# Side-chain swaps in a minibinder against SsgA

The target is SsgA, a sporulation and cell division protein from Kitasatospora. The site spans several strands, their neighboring loops and a C-terminal helix.

Target sequence: MAVTAARTTRVTLPLSPYPETAIEARLRYDSTDPYAVSLLFPPLHPDDDPVEWWFARALLDEGRRAPTGGGDVTVAPGPGATVHVTLCGRTGRAVVRIPDEAVAGFLRDSFALVPSGAEPAGADLDAELARLCT

Starting 90-residue binder: GYSMEELRRKFMEVLEEQVELIESVEEFKEFWREFVELVRSTFIRKGLSFGVYEDGEVKASKDPEVFELMEKAYDLYMERKEELEREERR

The predicted pose of the binder on its target:
Amino acid sequence: MAVTAARTTRVTLPLSPYPETAIEARLRYDSTDPYAVSLLFPPLHPDDDPVEWWFARALLDEGRRAPTGGGDVTVAPGPGATVHVTLCGRTGRAVVRIPDEAVAGFLRDSFALVPSGAEPAGADLDAELARLCT
Amino acid sequence: GYSMEELRRKFMEVLEEQVELIESVEEFKEFWREFVELVRSTFIRKGLSFGVYEDGEVKASKDPEVFELMEKAYDLYMERKEELEREERR
């Protein structure tokens, strides 16, 4: 049975032409995908779809203490009790600044659902692929 | 485990097979949702990341492992879905 944790928090990021814009973003965790978290942004224009970024929970957790990651999502501690999540796309990157207490609270809620290191062993990929073919 | 090349091959083989077998738009959309969820979960375990639009299109990143699979997969999905939609309107 799926159980979830979520937190909405005010974050800042550059939105041209402004170097810092505040918006509300949502962190999500679902126990059925226990290694992952997502960061959901509202649409910037009325006709845009929302965008959801998926990355490892461990990346977010470790990134609170030291720069972590080497791919399209990196996480690092920032000044003023913030966590910086850098999102890299093909046409650019954005640094999203999130209050550390919001990230810490979210992670604590997620660990109450599935503790770090106690995530279920991954389902056999071949079995999951066979299930899709039924 | 599997290498990234083997994972992409396995995922594309399943998609290509189901494109031929599923003849209902609603069943095909449900398959696609489950397919995207499995790819996402697998890639996250491999340390990859990506953004996703509501319809399952993977937001482009600079990681070629993501693009090589998901651009091709999404194109095939959209092509087949539109074909099935036309057939059901007849």
């Amino acid at each position: 049975m799926a159980v979830t944790a979520a937190r909405t928090t005010r974050v800042t990021l550059p939105l041209s032409p402004y170097p810092e814009t505040a918006i509300e973003a949502r962190l999500r965790y679902d126990s059925t995908d226990p290694y992952a978290v997502s960061l959901l942004f509202p649409p910037l224009h009325p006709d845009d779809d929302p965008v959801e970024w998926w990355f490892a929970r461990a990346l977010l957790d470790e990134g609170r203490r030291a720069p972590t990651g080497g791919g399209d999502v990196t996480v690092a501690p920032g000044p003023g009790a913030t966590v910086h999540v850098t999102l890299c796309g093909r046409t650019g990157r954005a640094v999203v600044r999130i209050p550390d207490e919001a990230v810490a609270g979210f992670l604590r809620d997620s660990f109450a659902l599935v503790p770090s290191g106690a995530e279920p062993a991954g389902a056999d990929l071949d079995a999951e692929l066979a299930r899709l073919c039924t | 485990g599997y290498s990234m090349e083997e994972l992409r091959r396995k995922f594309m083989e399943v998609l290509e097979e189901q494109v031929e077998l599923i003849e209902s738009v609603e069943e095909f959309k449900e398959f696609w949702r489950e397919f995207v969820e499995l790819v996402r979960s697998t890639f996250i375990r491999k340390g990859l990341s990506f953004g996703v639009y509501e319809d399952g299109e993977v937001k482009a990143s600079k990681d070629p492992e993501v693009f090589e699979l998901m651009e091709k997969a999404y194109d095939l999905y959209m092509e087949r879905k539109e074909e099935l939609e036309r057939e059901e309107r007849r």

Every structure and outcome here reflects how a prediction model sees the interface, with nothing measured in a lab. Swaps are always in the binder, and each design is compared with the working design, meaning the best so far.

## Q18E

Q18E, in helix 1, is predicted to bind about as well as the start. Glutamate still rests on target C133 and adds hydrogen bonding to T134, while binder L38 loses target L132. The swap is not kept.

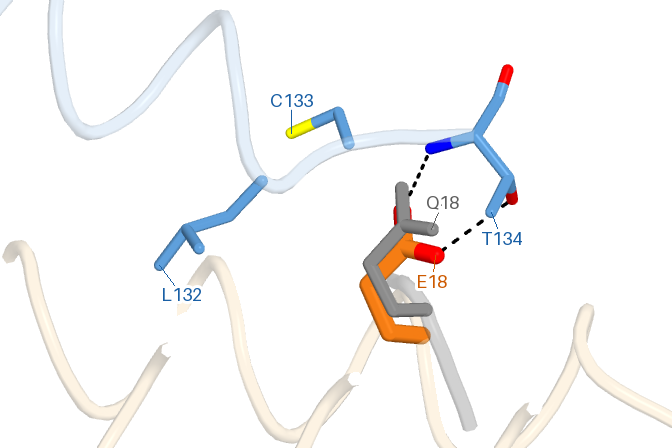
Q18E near target L132, C133 and T134, with the old side chain gray, the new one orange and target residues blue. In every panel, a dashed line is a polar contact in that particular model; only those that persist from model to model count as bonds in the text.

## F35Y

F35Y, in helix 2, leaves predicted binding essentially unchanged and is set aside. Either ring lies against target L132, so the hydroxyl seems tolerated, although binder F11 loses target L125.

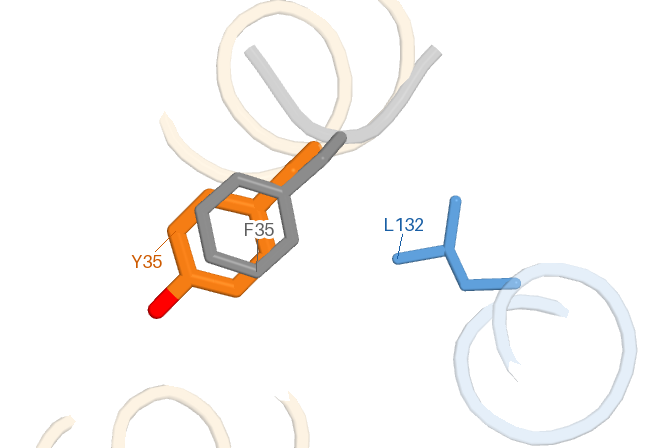
F35Y beside target L132.

## F11R

With F11R in helix 1, the design is predicted to bind far more weakly. Phenylalanine sits against target L125 and L129, whereas the arginine variant cannot be placed reliably. Burying a charge against those leucines is the likely problem.

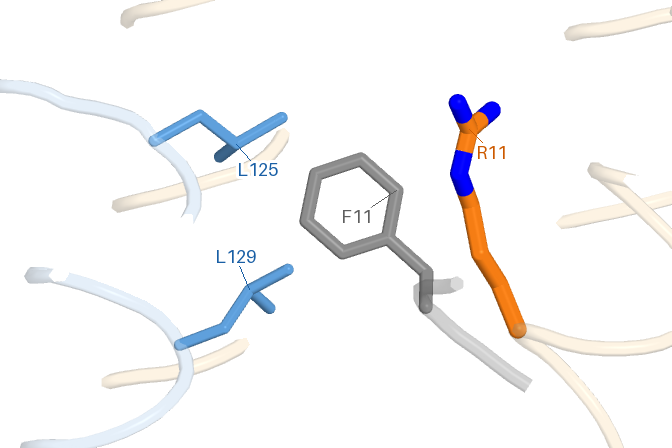
F11R laid onto the earlier design's pose, with target L125 and L129.

## L38R + A60Y

The predicted effect of L38R + A60Y is negative. In helix 2, leucine contacts target L125, E128, L129 and L132; arginine keeps L132 and forms a salt bridge with E128 but gives up the other leucines. In strand 2, alanine only grazes target G89 and R90, while tyrosine reaches V51 and W53. Lost hydrophobic packing may outweigh the gains, but neither swap is tested alone.

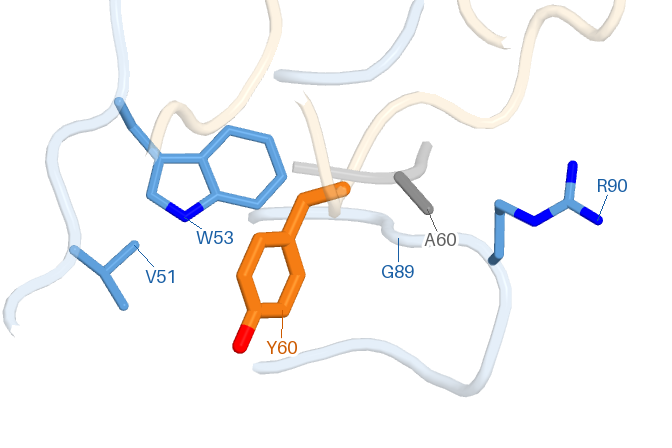
A60Y among target V51, W53, G89 and R90.

## S41Y

S41Y, in helix 2, is predicted to bind worse. Serine hardly reaches target D33, while tyrosine hydrogen-bonds to the backbone of target A123, and binder K62 picks up target G89. These added contacts do not explain the decline.

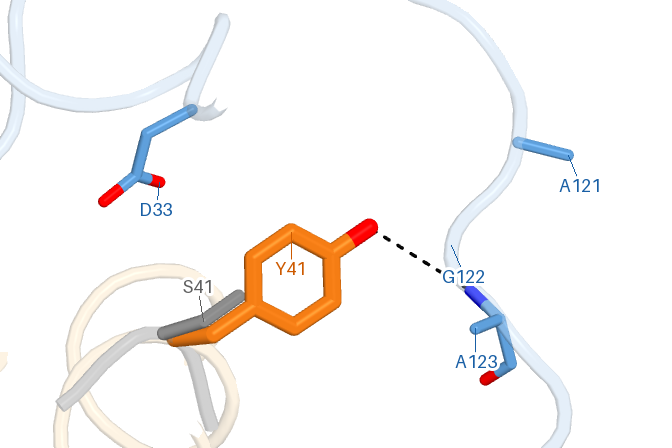
S41Y with target D33, A121, G122 and A123.

## L7W + V14W

Predicted binding is much weaker with L7W + V14W, both in helix 1. Beforehand, binder L7 skims target L125 and binder V14 fits against target L129 and C133. Afterward, no dependable binding geometry emerges. The tryptophans may crowd the target helix, though either could be responsible.

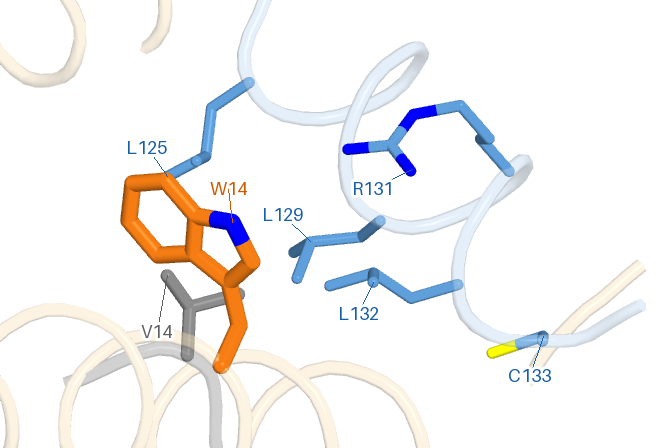
V14W with target L125, L129, L132 and C133.

## Q18F + K59E

Q18F + K59E is predicted to bind more tightly and replaces the start as the working design. Phenylalanine touches target C133, as glutamine does. The larger change is in strand 2, where lysine only brushes target V51 but glutamate settles against W53 and G89 and hydrogen-bonds to the R90 backbone. A carboxylate can accept a bond from a backbone NH, which lysine's amine cannot. Binder Y53 also gains target D49, and binder E54 is no longer close to that like charge.

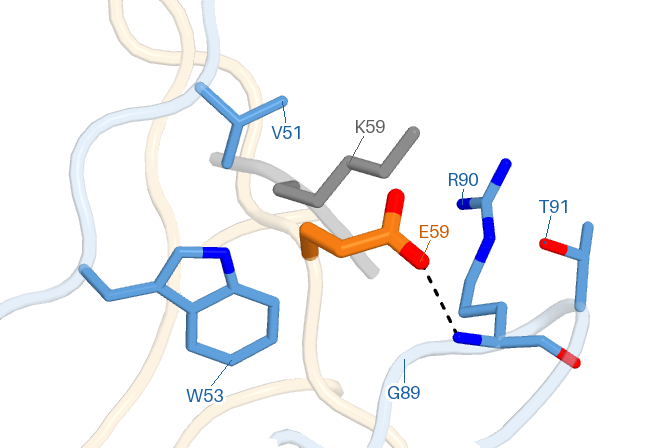
K59E with target V51, W53, G89, R90 and T91.

## F18E

F18E makes no appreciable difference to predicted binding, so F18 stays. Both side chains contact target C133. Since glutamate matches both glutamine and phenylalanine here, K59E probably accounts for the preceding gain.

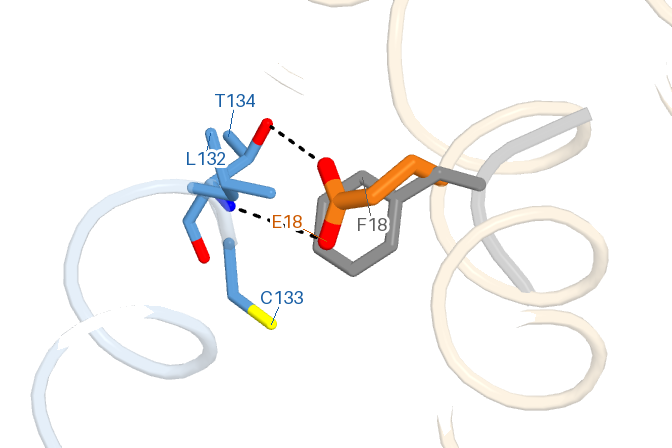
F18E near target L132, C133 and T134.

## F50N

F50N, in strand 1, is predicted to bind far worse. The phenylalanine's backbone pairs with that of target W54, but the asparagine variant has no trustworthy placement. Asparagine is a poorer strand former and much less hydrophobic, so it may undermine the structure presenting that backbone.

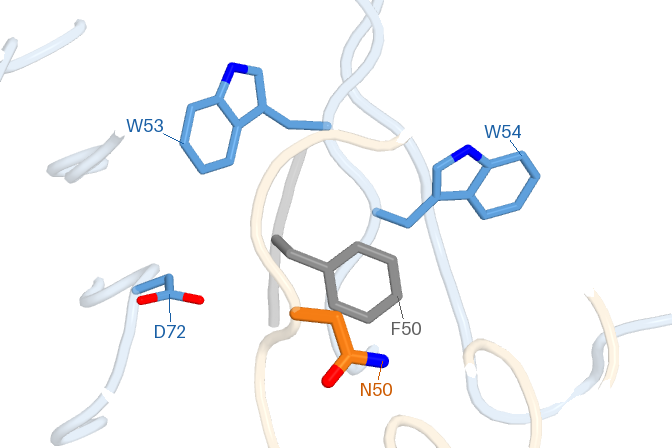
F50N with target W53, W54 and D72.

## K62M

The predicted effect of the loop swap K62M is neutral, and lysine stays. Methionine preserves the backbone hydrogen bond and packing with target D72, trading target C88 for G71. Binder A60 gains target W53, while hydrogen bonds from binder S49 to target V73 and binder S61 to target D72 disappear, perhaps an even exchange.

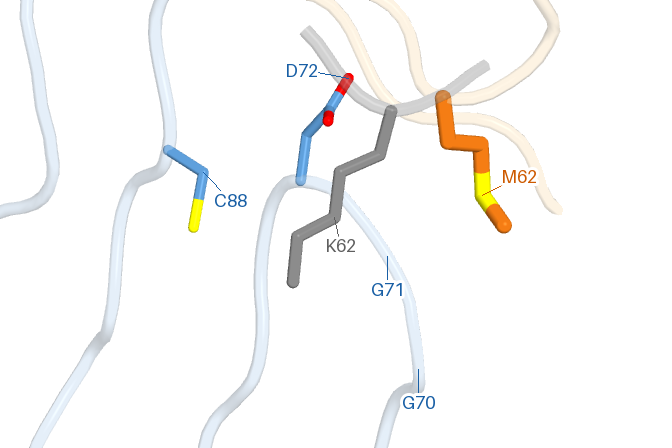
K62M with target G70, G71, D72 and C88.

## K62D

K62D is predicted to bind better and joins the working design. Where lysine leans on target D72 and C88, aspartate touches G71 and hydrogen-bonds to the D72 backbone, despite the nearby like charge. Binder E59 gains contact with target V51, backbone pairing with R90 and a bond to the T91 backbone. These gains apparently outweigh the losses, which include the salt bridge from binder R40 to target D33.

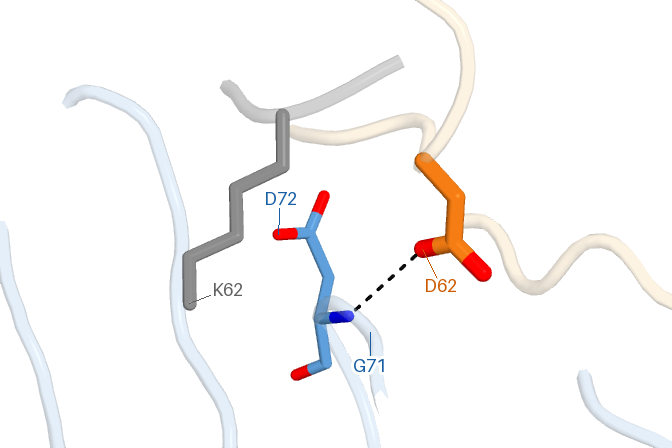
K62D near target G71 and D72, with the old binder laid onto the new pose.

## Y53R + F67D

With Y53R + F67D, predicted binding holds level, and neither swap is kept. The loop arginine retains tyrosine's contacts with target D49 and V51, adding a salt bridge to D49 and a hydrogen bond to its backbone. In helix 3, phenylalanine's faint contact with target R90 gives way to nothing lasting. Binder E59 loses its backbone pairing with target R90 and packing against T91, possibly offsetting the gains.

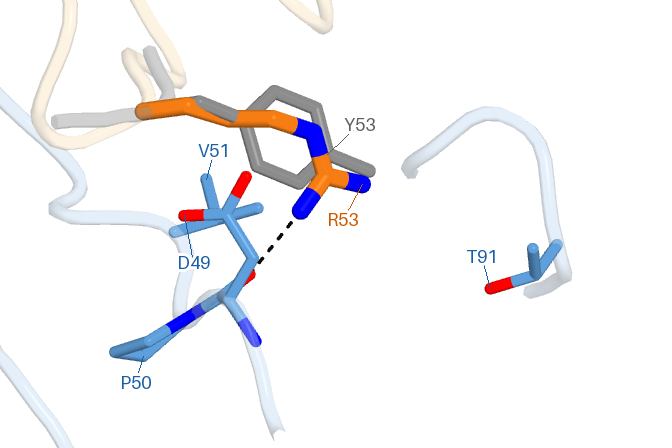
Y53R with target D49, P50, V51 and T91.

## F50Y

F50Y is predicted to bind more weakly. Backbone pairing with target W54 survives and binder R40 regains its salt bridge to target D33, so the contacts offer no explanation. Together with F50N, this suggests that the position tolerates polar groups poorly.

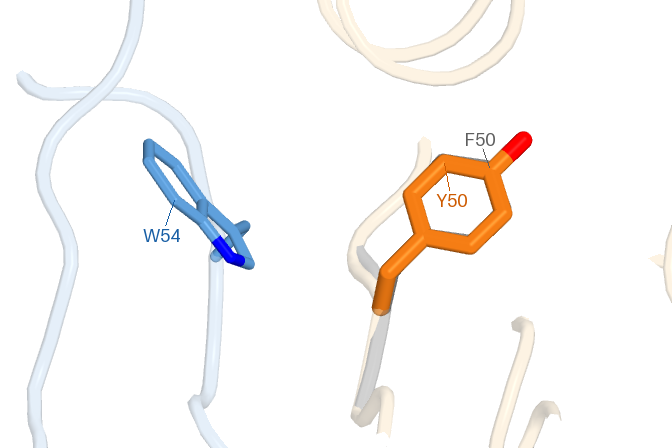
F50Y beside target W54.

## D62I

D62I has a strongly negative predicted effect. Isoleucine lies against target G71 and D72 and bonds to D72 through its own backbone, but its side chain cannot hydrogen-bond. Binder E59 also loses some hold on target R90 and T91, although the same losses are tolerated with Y53R + F67D. Since methionine matches lysine here, isoleucine's branched shape may suit this loop particularly badly.

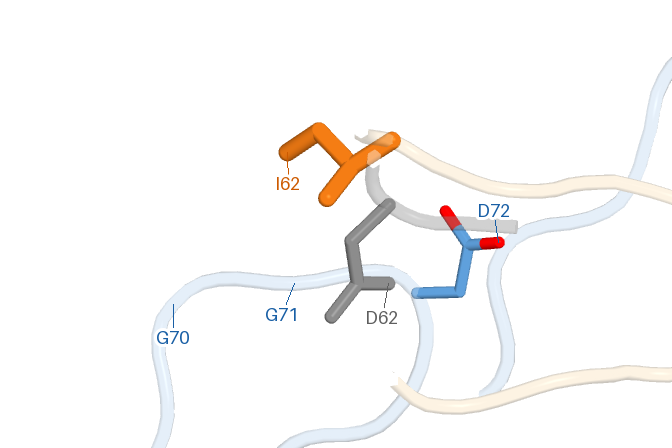
D62I with target G70, G71 and D72.

## F35W + R40K

F35W + R40K, both in helix 2, is predicted to bind much like the working design and is not adopted. Tryptophan maintains the contact with target L132 and lysine the one with target W54, while binder F11 loses target L125. Both swaps conserve side-chain character, which may be why so little changes.

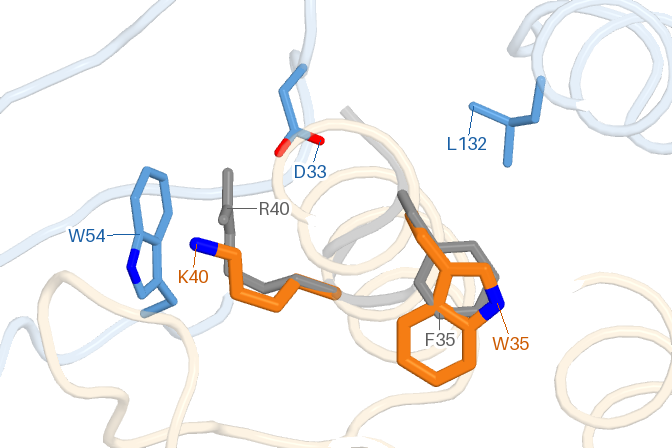
R40K and F35W with target D33, W54 and L132.

## F35V + L38I

The design with F35V + L38I is predicted to bind much worse. Valine still reaches target L132, and isoleucine keeps target E128 but shifts from L129 to L132. Binder F11 loses both target L125 and L129, and salt bridges gained elsewhere do not compensate. Beta-branched residues are less comfortable in helices and may disturb this hydrophobic cluster, though the swaps' effects cannot be separated.

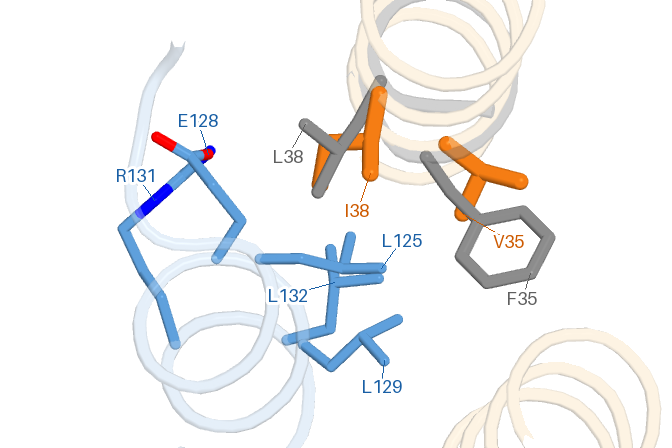
L38I and F35V with target L125, E128, L129 and L132.

## F18E + S61V

For F18E + S61V the predicted effect is positive, and both swaps carry forward. Position 18 stays against target C133, and position 61, in strand 2, keeps its backbone hydrogen bond to target D72. Binder D62 adds a backbone bond to target D72 and leaves target G71. The earlier neutral F18E points toward S61V, perhaps through valine's preference for strands, but S61V is never tested alone.

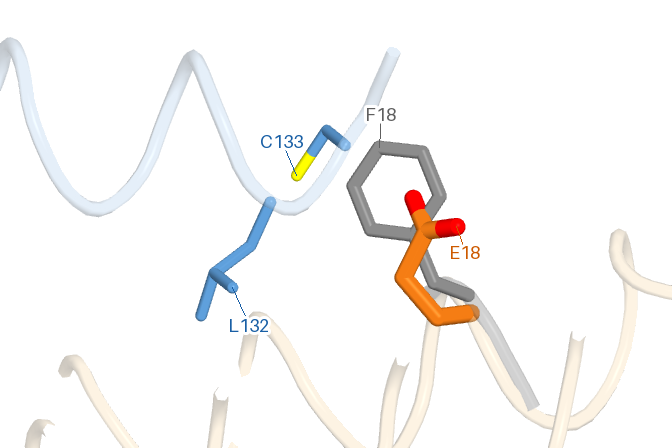
F18E beside target L132 and C133.

## F35M

F35M is predicted to bind worse and is dropped. Methionine makes only glancing contact with target L132, where phenylalanine packs steadily, and binder I44 loses target F55. Across the variants at this position, an aromatic ring seems to fill the space best.

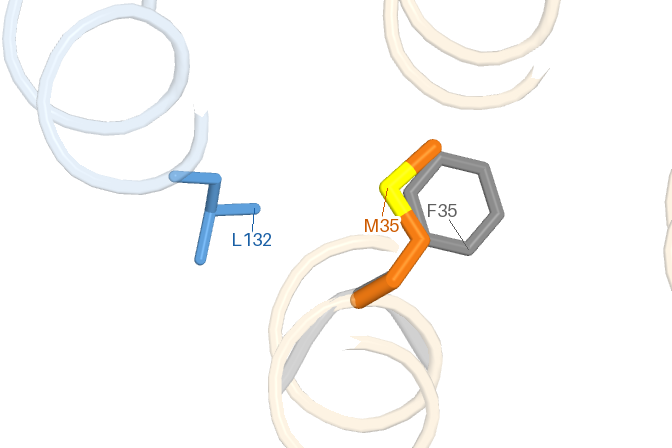
F35M beside target L132.

## The resulting binder and what SsgA asks of it

The best design overall carries Q18E + K59E + S61V + K62D. It is predicted to bind far better than the start, with a confidently modelled interface.

Final sequence: GYSMEELRRKFMEVLEEEVELIESVEEFKEFWREFVELVRSTFIRKGLSFGVYEDGEVEAVDDPEVFELMEKAYDLYMERKEELEREERR

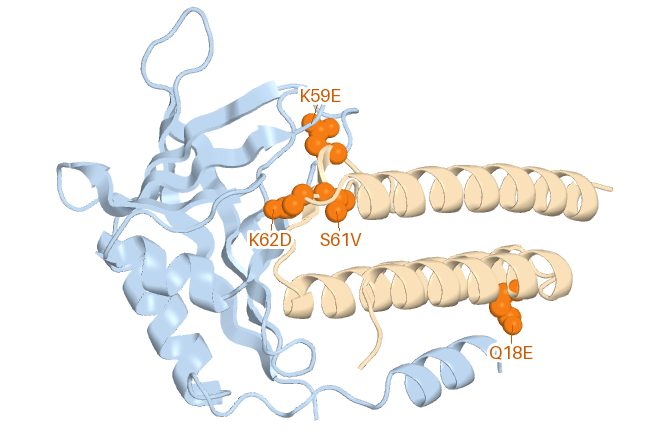
The whole final complex, with the target pale blue, the binder pale orange and side chains that differ from the start as orange spheres.

Against target L125, L129 and L132, the predictions favor a fitted hydrophobic surface: binder F11, V14 and L38, plus an aromatic residue at 35. The evidence for V14 and L38 comes from contacts and paired swaps. Binder position 18 is permissive, accepting glutamine, glutamate or phenylalanine.

Along target E52 and W54, binder V52 and F50 supply backbone pairing, with phenylalanine preferred at 50. The predictions also favor binder E59 against the target loop around R90, binder D62 beside the backbone of target D72, and probably valine at 61.

They argue against arginine at binder position 11, tyrosine at 41, polar groups at 50, methionine at 35 and isoleucine at 62, as well as paired tryptophans at 7 and 14 or paired beta-branched residues at 35 and 38. Extra salt bridges alone do not reliably improve predicted binding, so preserve the hydrophobic cluster and backbone hydrogen bonds first.